# Fitting an antibody to an acidic patch on a DUF433 protein

Binding a surface rich in carboxylates means pulling water away from charged groups and compensating them for the loss. That was the problem posed by this mostly helical site on a DUF433 domain-containing protein from Bacteroidota, where aspartates and glutamates lay among a histidine and a few hydrophobic side chains.

Target sequence, possibly one domain of the protein: MDIRDFISADKDTLSGQTVFKGTRVPVESMFDHLEAGIPLNEFLEDFPTVSKEQAIAVLEWANKTLNTKTLDAYYATVA

Starting antibody Fv: VH: QVQLQESGPGLVKPSETLSLTCTVSGFSVGGHDWHWVRQAPGKGLEWLGVIRKSGSTTYNTPFTSRLTISVDTSKNQFSLKLSSVTAADTAVYYCARGRSGRLDHWGQGTLVTVSS VL: EIVLTQSPDFQSVTPKEKVTITCRASQSVKTFLHWYQQKPDQSPKLLIKHAFVSESGIPSRFSGSGSGTDFTLTINSLEAEDAATYYCQQSRSSIWTFGQGTKLEIK

Predicted structure:
């Protein structure tokens, strides 16, 4: 999976914040809603330009990133 | 279409309990979060509290000792009780449906006057 | 408690003008900020959810922007029917709050 098919950043849109590709919706907004206990389907209903495919792709990418050995490397640099 | 209608006494004496009911039509009351908001004459909106579909409640800080919000699924209603009222509780009371952090459906409001 | 402060409190406006109303939060609410319109003797009506998403059926002249602490509601060509009081509301905290309101009147 190439995450660049689902997200983008454009300095002229929201000061270069990462958004779902083809939208003005920040990827961070999805995580903010989930952290607040709002289910993904309600987020998608409120942000209809974001597809379920895009949202799932970001979640899978984040999960894969967390399950690589990069976590050990990250904590080695911050210790 | 979801419709909400407040009902209850328009006049309540000081120190008594203000009691209002919101009748919900077009939707099951058990499937959603339900809020009460009030507005004193000529003033802004004041959030009072919520009862969630889980049955849990959260009340705005000034009301935690006086406010009760409850649901009656058999009548498809939810209610507000505000104890020990004073003239400061005179307001239009609105019931509303909560959805993902906002109030997307509102009742028409009912004026409750607290006076001797 | 998250305090929302709107500006201005009152504005007299001419039809067809662009109108801007601001809402400032005492601490970050991220995008959990919503806008309501209340016409005289009516219930509030949701206009904008999550800072920038228009509610279904809302005229395109209404738009919202901002995140964190500073938010703006814009009416891009005011119509006479837009005379109302406008409120922002945050849902970042478990205790919700409204701004004090901004009243728009038509000259």
């Amino acid at each position: 999976m190439d995450i660049r098919d689902f997200i983008s950043a454009d300095k002229d849109t929201l000061s270069g914040q990462t958004v779902f590709k083809g939208t003005r919706v920040p990827v961070e907004s999805m995580f903010d809603h989930l952290e607040a206990g709002i289910p993904l389907n309600e987020f998608l209903e409120d942000f209809p330009t974001v597809s379920k495919e895009q949202a799932i792709a970001v979640l899978e990418w984040a999960n894969k990133t967390l399950n690589t050995k990069t976590l050990d490397a990250y904590y080695a640099t911050v210790a | 279409q979801v419709q909400l209608q407040e009902s209850g006494p328009g006049l309540v004496k000081p120190s008594e309990t203000l009691s209002l009911t919101c009748t919900v039509s077009g939707f099951s009351v058990g499937g959603h979060d339900w809020h009460w908001v009030r507005q004193a004459p000529g003033k802004g909106l004041e959030w009072l509290g919520v009862i969630r579909k889980s049955g849990s409640t959260t009340y705005n800080t000034p009301f935690t000792s006086r406010l009760t919000i409850s649901v009656d699924t058999s009548k498809n209603q939810f209610s507000l009780k505000l104890s020990s009222v004073t003239a400061a509780d005179t307001a239009v009371y609105y019931c509303a449906r909560g959805r993902s952090g906002r109030l997307d459906h509102w009742g028409q409001g009912t004026l409750v006057t607290v006076s001797s | 408690e998250i305090v929302l402060t709107q500006s201005p409190d009152f504005q007299s406006v001419t039809p067809k003008e662009k109108v801007t109303i601001t809402c400032r939060a005492s601490q970050s609410v991220k995008t959990f900020l919503h806008w309501y319109q209340q016409k005289p003797d009516q219930s509030p009506k949701l206009l904008i959810k999550h800072a920038f998403v228009s509610e279904s059926g809302i005229p395109s002249r209404f738009s919202g922007s901002g995140s964190g602490t500073d938010f703006t509601l814009t009416i891009n060509s005011l119509e006479a029917e837009d005379a109302a009081t406008y409120y922002c509301q945050q849902s970042r905290s478990s205790i919700w709050t409204f701004g004090q309101g901004t009243k728009l009147e038509i000259k």

All structures and binding outcomes here came from a prediction model, not from measurement. H: and L: mark the antibody's heavy and light chains, target residues have no prefix, and numbering is sequential along each chain. Each design was built on and compared with the template, meaning the best design up to that point.

## 1. H:Ser28→Thr + H:Gly31→Ser

Both original residues sat in CDR-H1 without steady target contact. With these replacements, predicted binding held about steady. The new side chains did not engage the target either, which probably explained the indifference, and neither was kept.

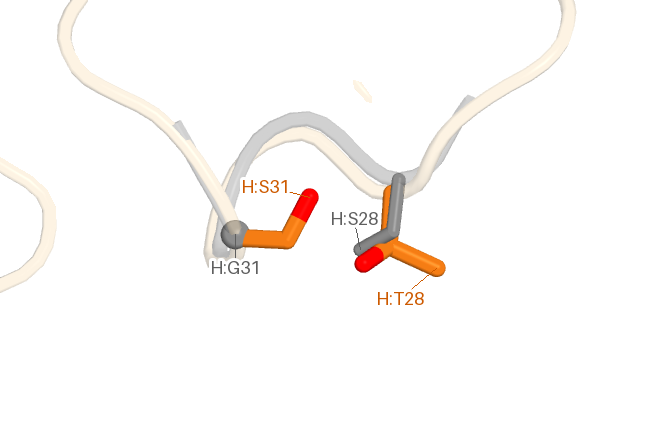
H:Ser28→Thr + H:Gly31→Ser, with old side chains gray and new ones orange; target residues, blue in close-ups, are too distant to appear. Here and below, any dashes link polar atoms that lie close in one sampled model; the description keeps to bonds found in a majority of the models.

## 2. H:Ser100→Ile + L:Lys49→Thr

H:Ser100 in CDR-H3 rested against Ile38 and hydrogen-bonded to Glu42, while the framework residue L:Lys49 formed a salt bridge with Asp46. Once both were replaced, the binder was predicted to grip far more loosely than the template.

No reliable binding pose emerged. Isoleucine has no hydroxyl and threonine no charge, so either could have deprived a carboxylate of a partner.

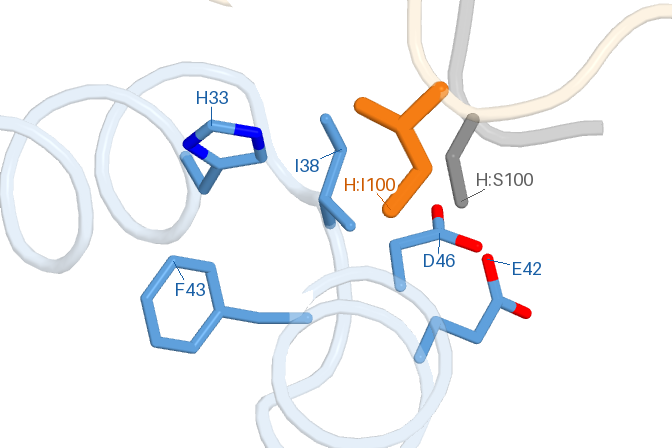
H:Ser100→Ile beside target His33, Ile38, Glu42, Phe43 and Asp46.

## 3. H:Arg102→Tyr + L:His50→Ser

H:Arg102 in CDR-H3 made a salt bridge to Asp46. L:His50 in CDR-L2 hydrogen-bonded to His33 and Asp46 and lay against both, as well as Phe47. The replacements left the modelled hold looser than the template's.

The antibody could not be placed confidently. Losing the charge, the imidazole ring or both plausibly undermined the contacts around Asp46.

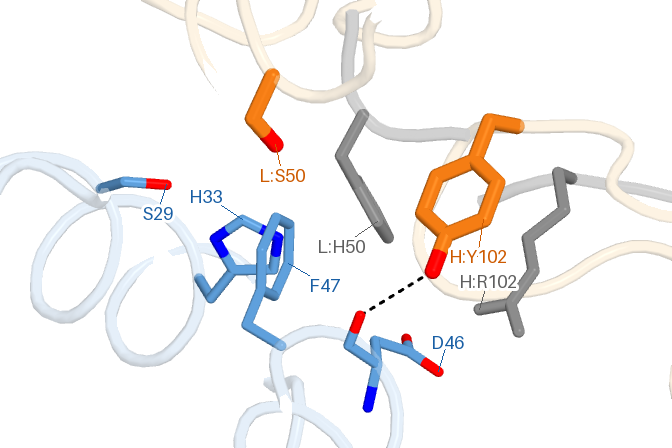
H:Arg102→Tyr + L:His50→Ser with target Ser29, His33, Asp46 and Phe47.

## 4. H:Gly31→Ser + L:Glu55→Asp

Neither H:Gly31 nor L:Glu55, in CDR-L2, touched the target consistently. With this pair, computed binding stayed about the same. The serine and the shorter acid also made no lasting contact, and the template was unchanged.

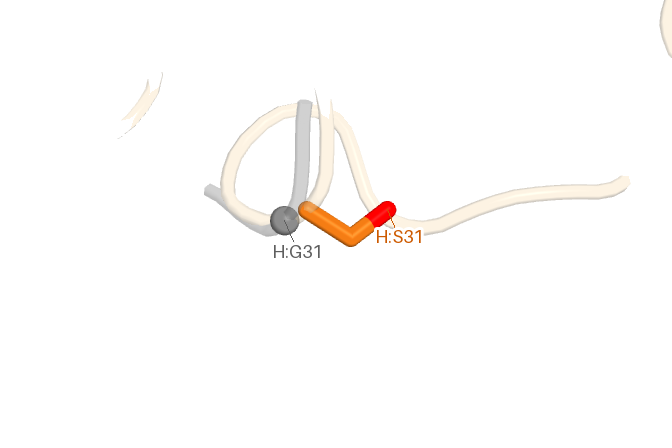
H:Gly31→Ser, with no target residue near enough to draw.

## 5. H:Ser28→Thr + L:Glu55→Asp

H:Ser28 and L:Glu55 both lacked a steady target partner. Once they were replaced, the binder was expected to grip about as tightly as the template. These conservative changes created no contacts and were not carried forward.

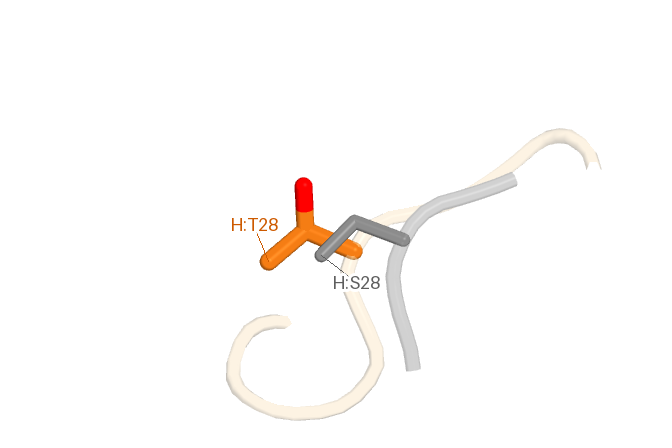
H:Ser28→Thr, with no target residue in range.

## 6. H:Leu103→Phe + L:Glu55→Asp

H:Leu103 belonged to CDR-H3 but, like L:Glu55, made no stable contact with the target. Replacing them left the predicted hold tighter, and this design became the template.

Neither new residue engaged the target, so contacts did not explain the gain. L:Asp55 had appeared in two neutral designs, which pointed toward H:Phe103, perhaps as a support for the loop, although it was never tested alone.

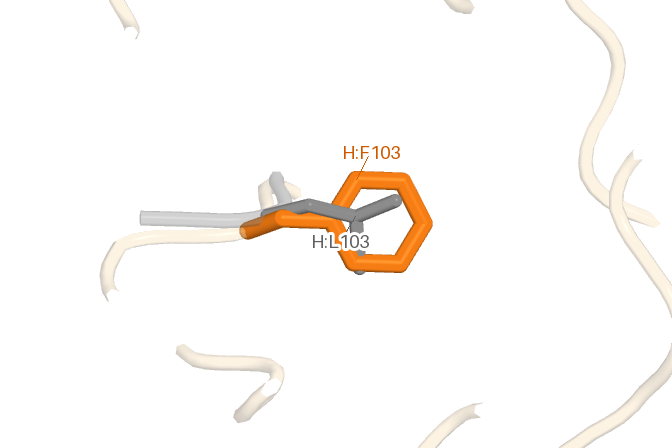
H:Leu103→Phe, too far from the target for any of its residues to be shown.

## 7. H:Gly31→Asn + H:Arg102→Lys

H:Gly31 had no steady partner, whereas H:Arg102 paired with Asp46. With these replacements, predicted binding improved greatly, and both entered the template.

H:Lys102 kept the salt bridge, and H:Asn31 made no lasting contact. Lysine's compact ammonium group may have fitted beside Asp46 better than arginine's broad guanidinium, but the contacts did not establish this, and the asparagine could have contributed indirectly.

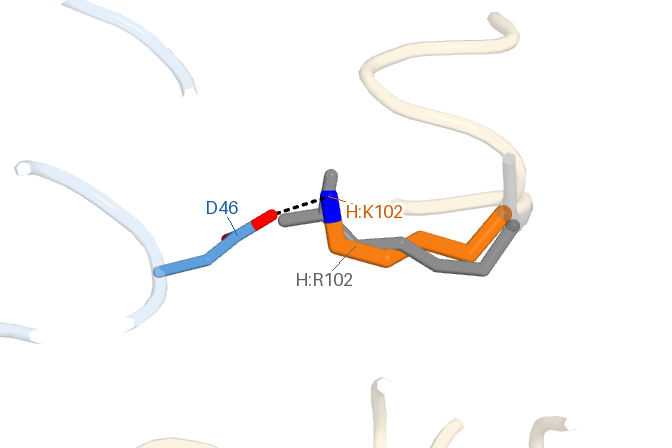
H:Arg102→Lys next to target Asp46.

## 8. H:His32→Asn + L:Ser94→Thr

H:His32 in CDR-H1 and L:Ser94 in CDR-L3 had no persistent target contacts. Once they were replaced, the modelled grip was about as tight as the template's. The new residues were similarly uninvolved and were not adopted.

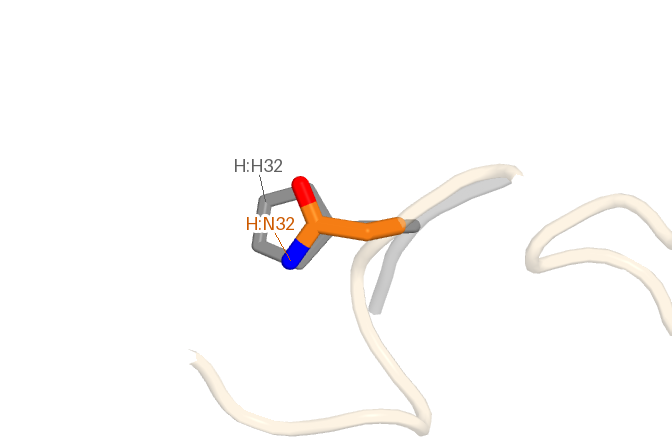
H:His32→Asn, with no target residue close enough to appear.

## 9. H:Lys102→Ala + L:Ile95→Val

H:Lys102 bridged to Asp46, while L:Ile95 in CDR-L3 had no steady contact. This pair left the computed hold far looser than the template's.

Neither new residue engaged the target. H:Arg99 traded its salt bridge with Glu42 for one with Asp46, and H:Ser100 gained a hydrogen bond to Asp46, but L:His50 lost its contacts with that residue. The missing lysine was the likelier cause, and the rearrangement apparently could not compensate.

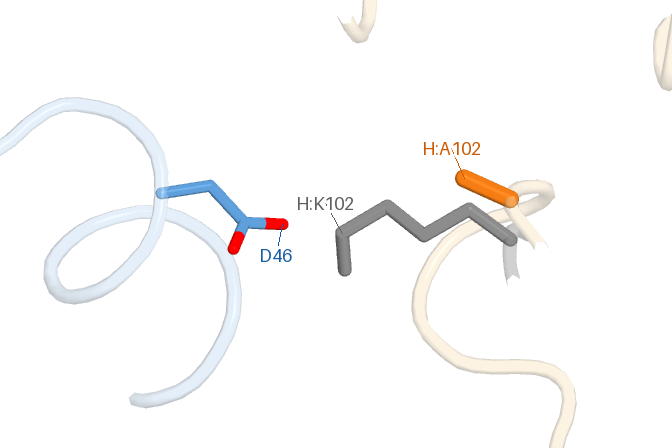
H:Lys102→Ala with target Asp46.

## 10. H:Ser100→Tyr + L:Phe52→Ile

H:Ser100 contacted Ile38 and Glu42, and L:Phe52 in CDR-L2 leaned on Phe47. With both replaced, predicted binding weakened sharply.

There was no dependable pose to inspect. Tyrosine may have been too bulky to put its hydroxyl where serine's had been, and isoleucine may have matched Phe47 less well than an aromatic ring.

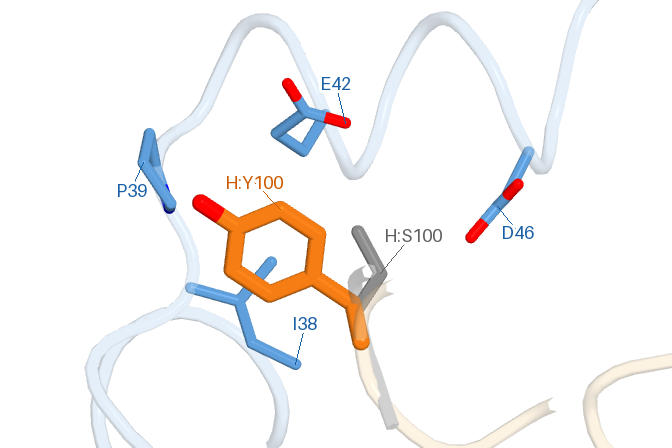
H:Ser100→Tyr among target Ile38, Pro39, Glu42 and Asp46.

## 11. H:Ser100→Arg + L:Phe32→Ile

H:Ser100 hydrogen-bonded to Glu42 beside Ile38, and L:Phe32 in CDR-L1 covered Asp32, His33 and Ala36. Once these replacements were made, the binder was predicted to grip much more loosely than the template.

Its placement was uncertain. Arginine offered a complementary charge but may not have fitted, while branched isoleucine could have lost the ring's flat contact with the helix.

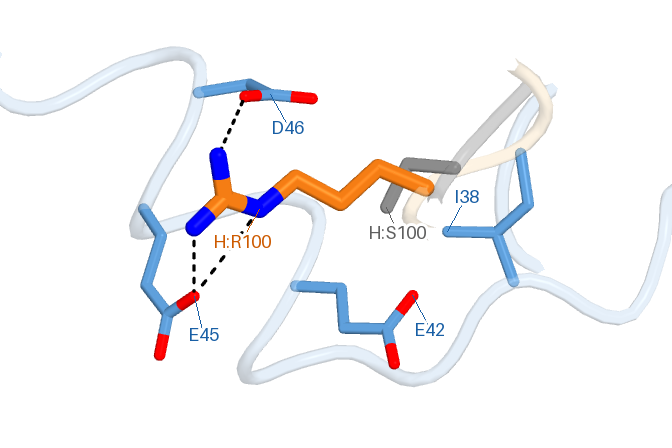
H:Ser100→Arg near target Ile38, Glu42, Glu45 and Asp46.

## 12. H:Lys102→Asn + L:Val53→Thr

H:Lys102 paired with Asp46, and L:Val53 in CDR-L2 sat against Phe47. The replacements left the expected hold far looser than the template's.

H:Asn102 made no steady contact, and L:Thr53 only grazed Asp46 and Phe47. H:Arg99 again switched from Glu42 to Asp46, suggesting that this aspartate drew in another cation when the lysine was gone. Poorer hydrophobic packing may have added to the loss.

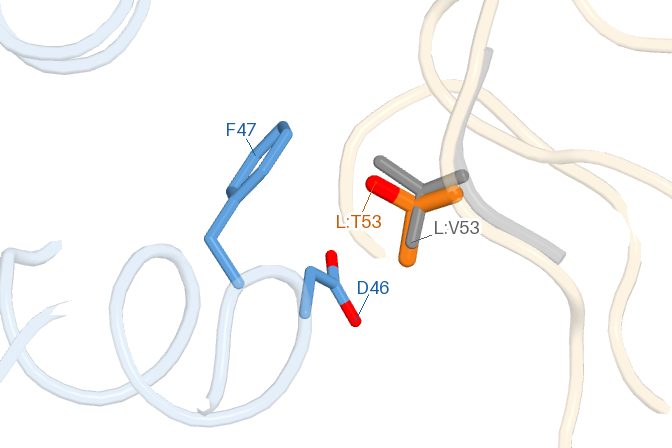
L:Val53→Thr beside target Asp46 and Phe47.

## 13. H:Arg99→Ser + L:Phe32→Val

H:Arg99 in CDR-H3 formed salt bridges with Glu42 and Glu45, while L:Phe32 lay across Asp32, His33 and Ala36. With these smaller side chains, modelled binding fell steeply.

H:Ser99 merely brushed Glu42, and L:Val32 kept Asp32 and Ala36 but missed His33. H:Ser100 left Ile38 and exchanged its Glu42 hydrogen bond for ones involving backbone atoms, and L:Lys30 lost its bridge to Asp32. A new salt bridge from H:Lys53 to Glu42 apparently did not offset the lost reach and charge.

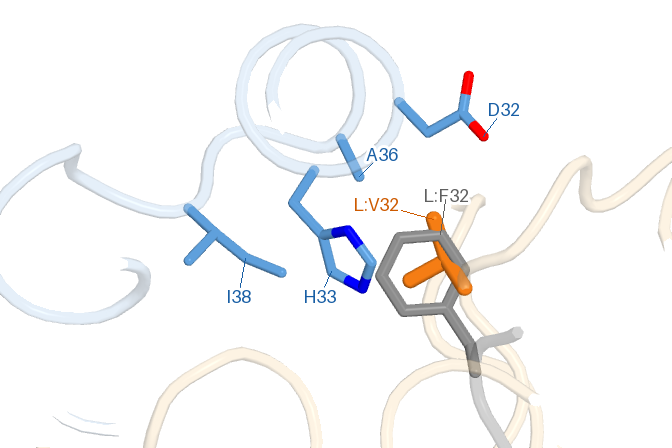
L:Phe32→Val with target Asp32, His33, Ala36 and Ile38.

## 14. L:Phe32→Ser + L:Phe52→Thr

L:Phe32 covered the helix around His33, and L:Phe52 met Phe47. Once both were replaced, the computed grip was far looser than the template's.

No trustworthy pose resulted. Small hydroxyl side chains probably could not bury the surface that the rings had covered, although the share of each position was unknown.

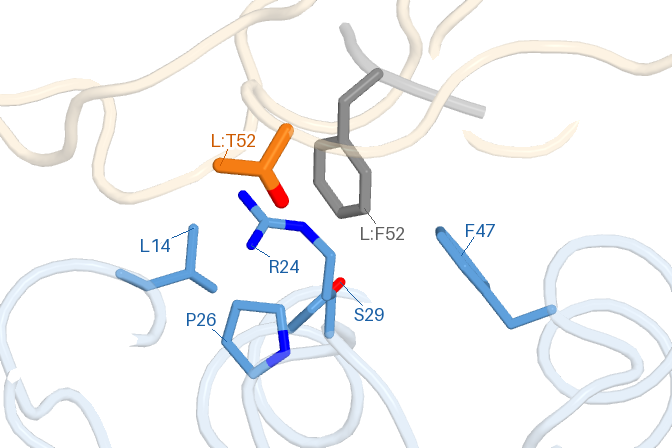
L:Phe52→Thr with target Leu14, Arg24, Pro26, Ser29 and Phe47.

## 15. H:Ser100→Arg + H:Lys102→Ala

This pair moved a positive charge along CDR-H3, where H:Ser100 had contacted Ile38 and Glu42 and H:Lys102 had bridged to Asp46. It left the predicted hold far looser than the template's.

The complex could not be modelled with confidence. Since net charge was unchanged, the position and fit of the cation seemed to matter.

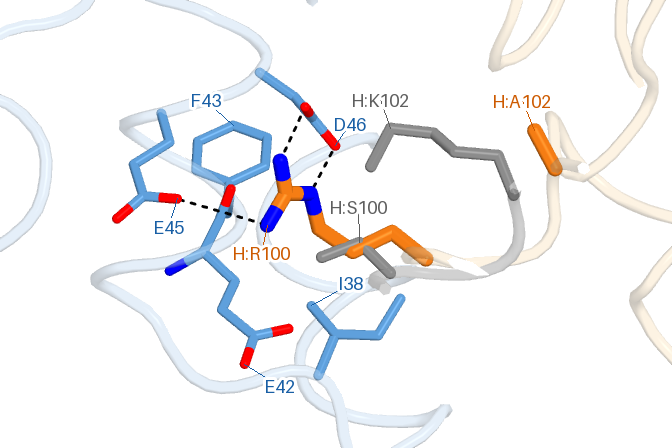
H:Ser100→Arg + H:Lys102→Ala with target Ile38, Glu42, Phe43, Glu45 and Asp46.

## 16. L:Lys30→Arg + L:His50→Glu

L:Lys30 in CDR-L1 formed salt bridges with Asp32 and Glu35, and L:His50 contacted His33, Asp46 and Phe47. With these replacements, predicted binding weakened greatly.

No convincing pose was found. Repulsion between the new glutamate and Asp46 was the most plausible cause, though an effect of the arginine could not be excluded.

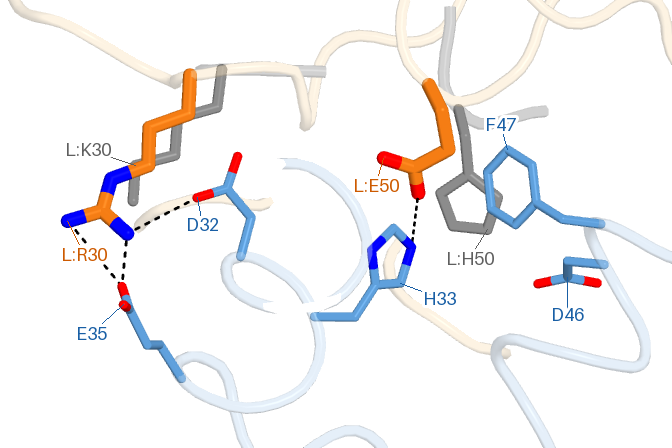
L:Lys30→Arg + L:His50→Glu with target Asp32, His33, Glu35, Asp46 and Phe47.

## What the predictions favored

Design 7 was the best overall, carrying H:Gly31→Asn + H:Arg102→Lys + H:Leu103→Phe + L:Glu55→Asp. It was predicted to bind far better than the starting antibody, with moderate confidence in its interface.

Final sequence: VH: QVQLQESGPGLVKPSETLSLTCTVSGFSVGNHDWHWVRQAPGKGLEWLGVIRKSGSTTYNTPFTSRLTISVDTSKNQFSLKLSSVTAADTAVYYCARGRSGKFDHWGQGTLVTVSS VL: EIVLTQSPDFQSVTPKEKVTITCRASQSVKTFLHWYQQKPDQSPKLLIKHAFVSDSGIPSRFSGSGSGTDFTLTINSLEAEDAATYYCQQSRSSIWTFGQGTKLEIK

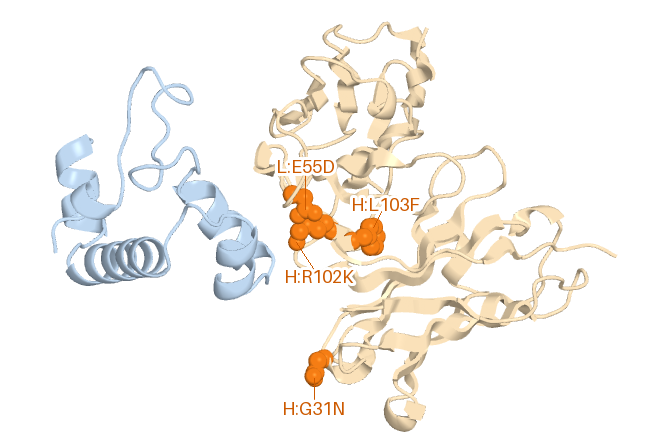
The final complex, with the target pale blue, the binder pale orange and side chains that differ from the start as orange spheres.

The predictions favored cations placed against particular carboxylates: H:Lys102 and L:Lys49 at Asp46, H:Arg99 at Glu42 and Glu45, and L:Lys30 at Asp32 and Glu35. They also favored a small hydrogen-bonding side chain at H:Ser100 and an imidazole at L:His50, linking His33 and Asp46. Nonpolar packing came from aromatic L:Phe32 on the helix around His33, and from L:Phe52 and L:Val53 on Phe47.

Because replacements came in pairs, individual preferences remained inferences. On that evidence, the changes to avoid were neutralizing the interface cations, putting bulk in place of H:Ser100, making the hydrophobic contacts smaller or polar, and setting an acid beside Asp46.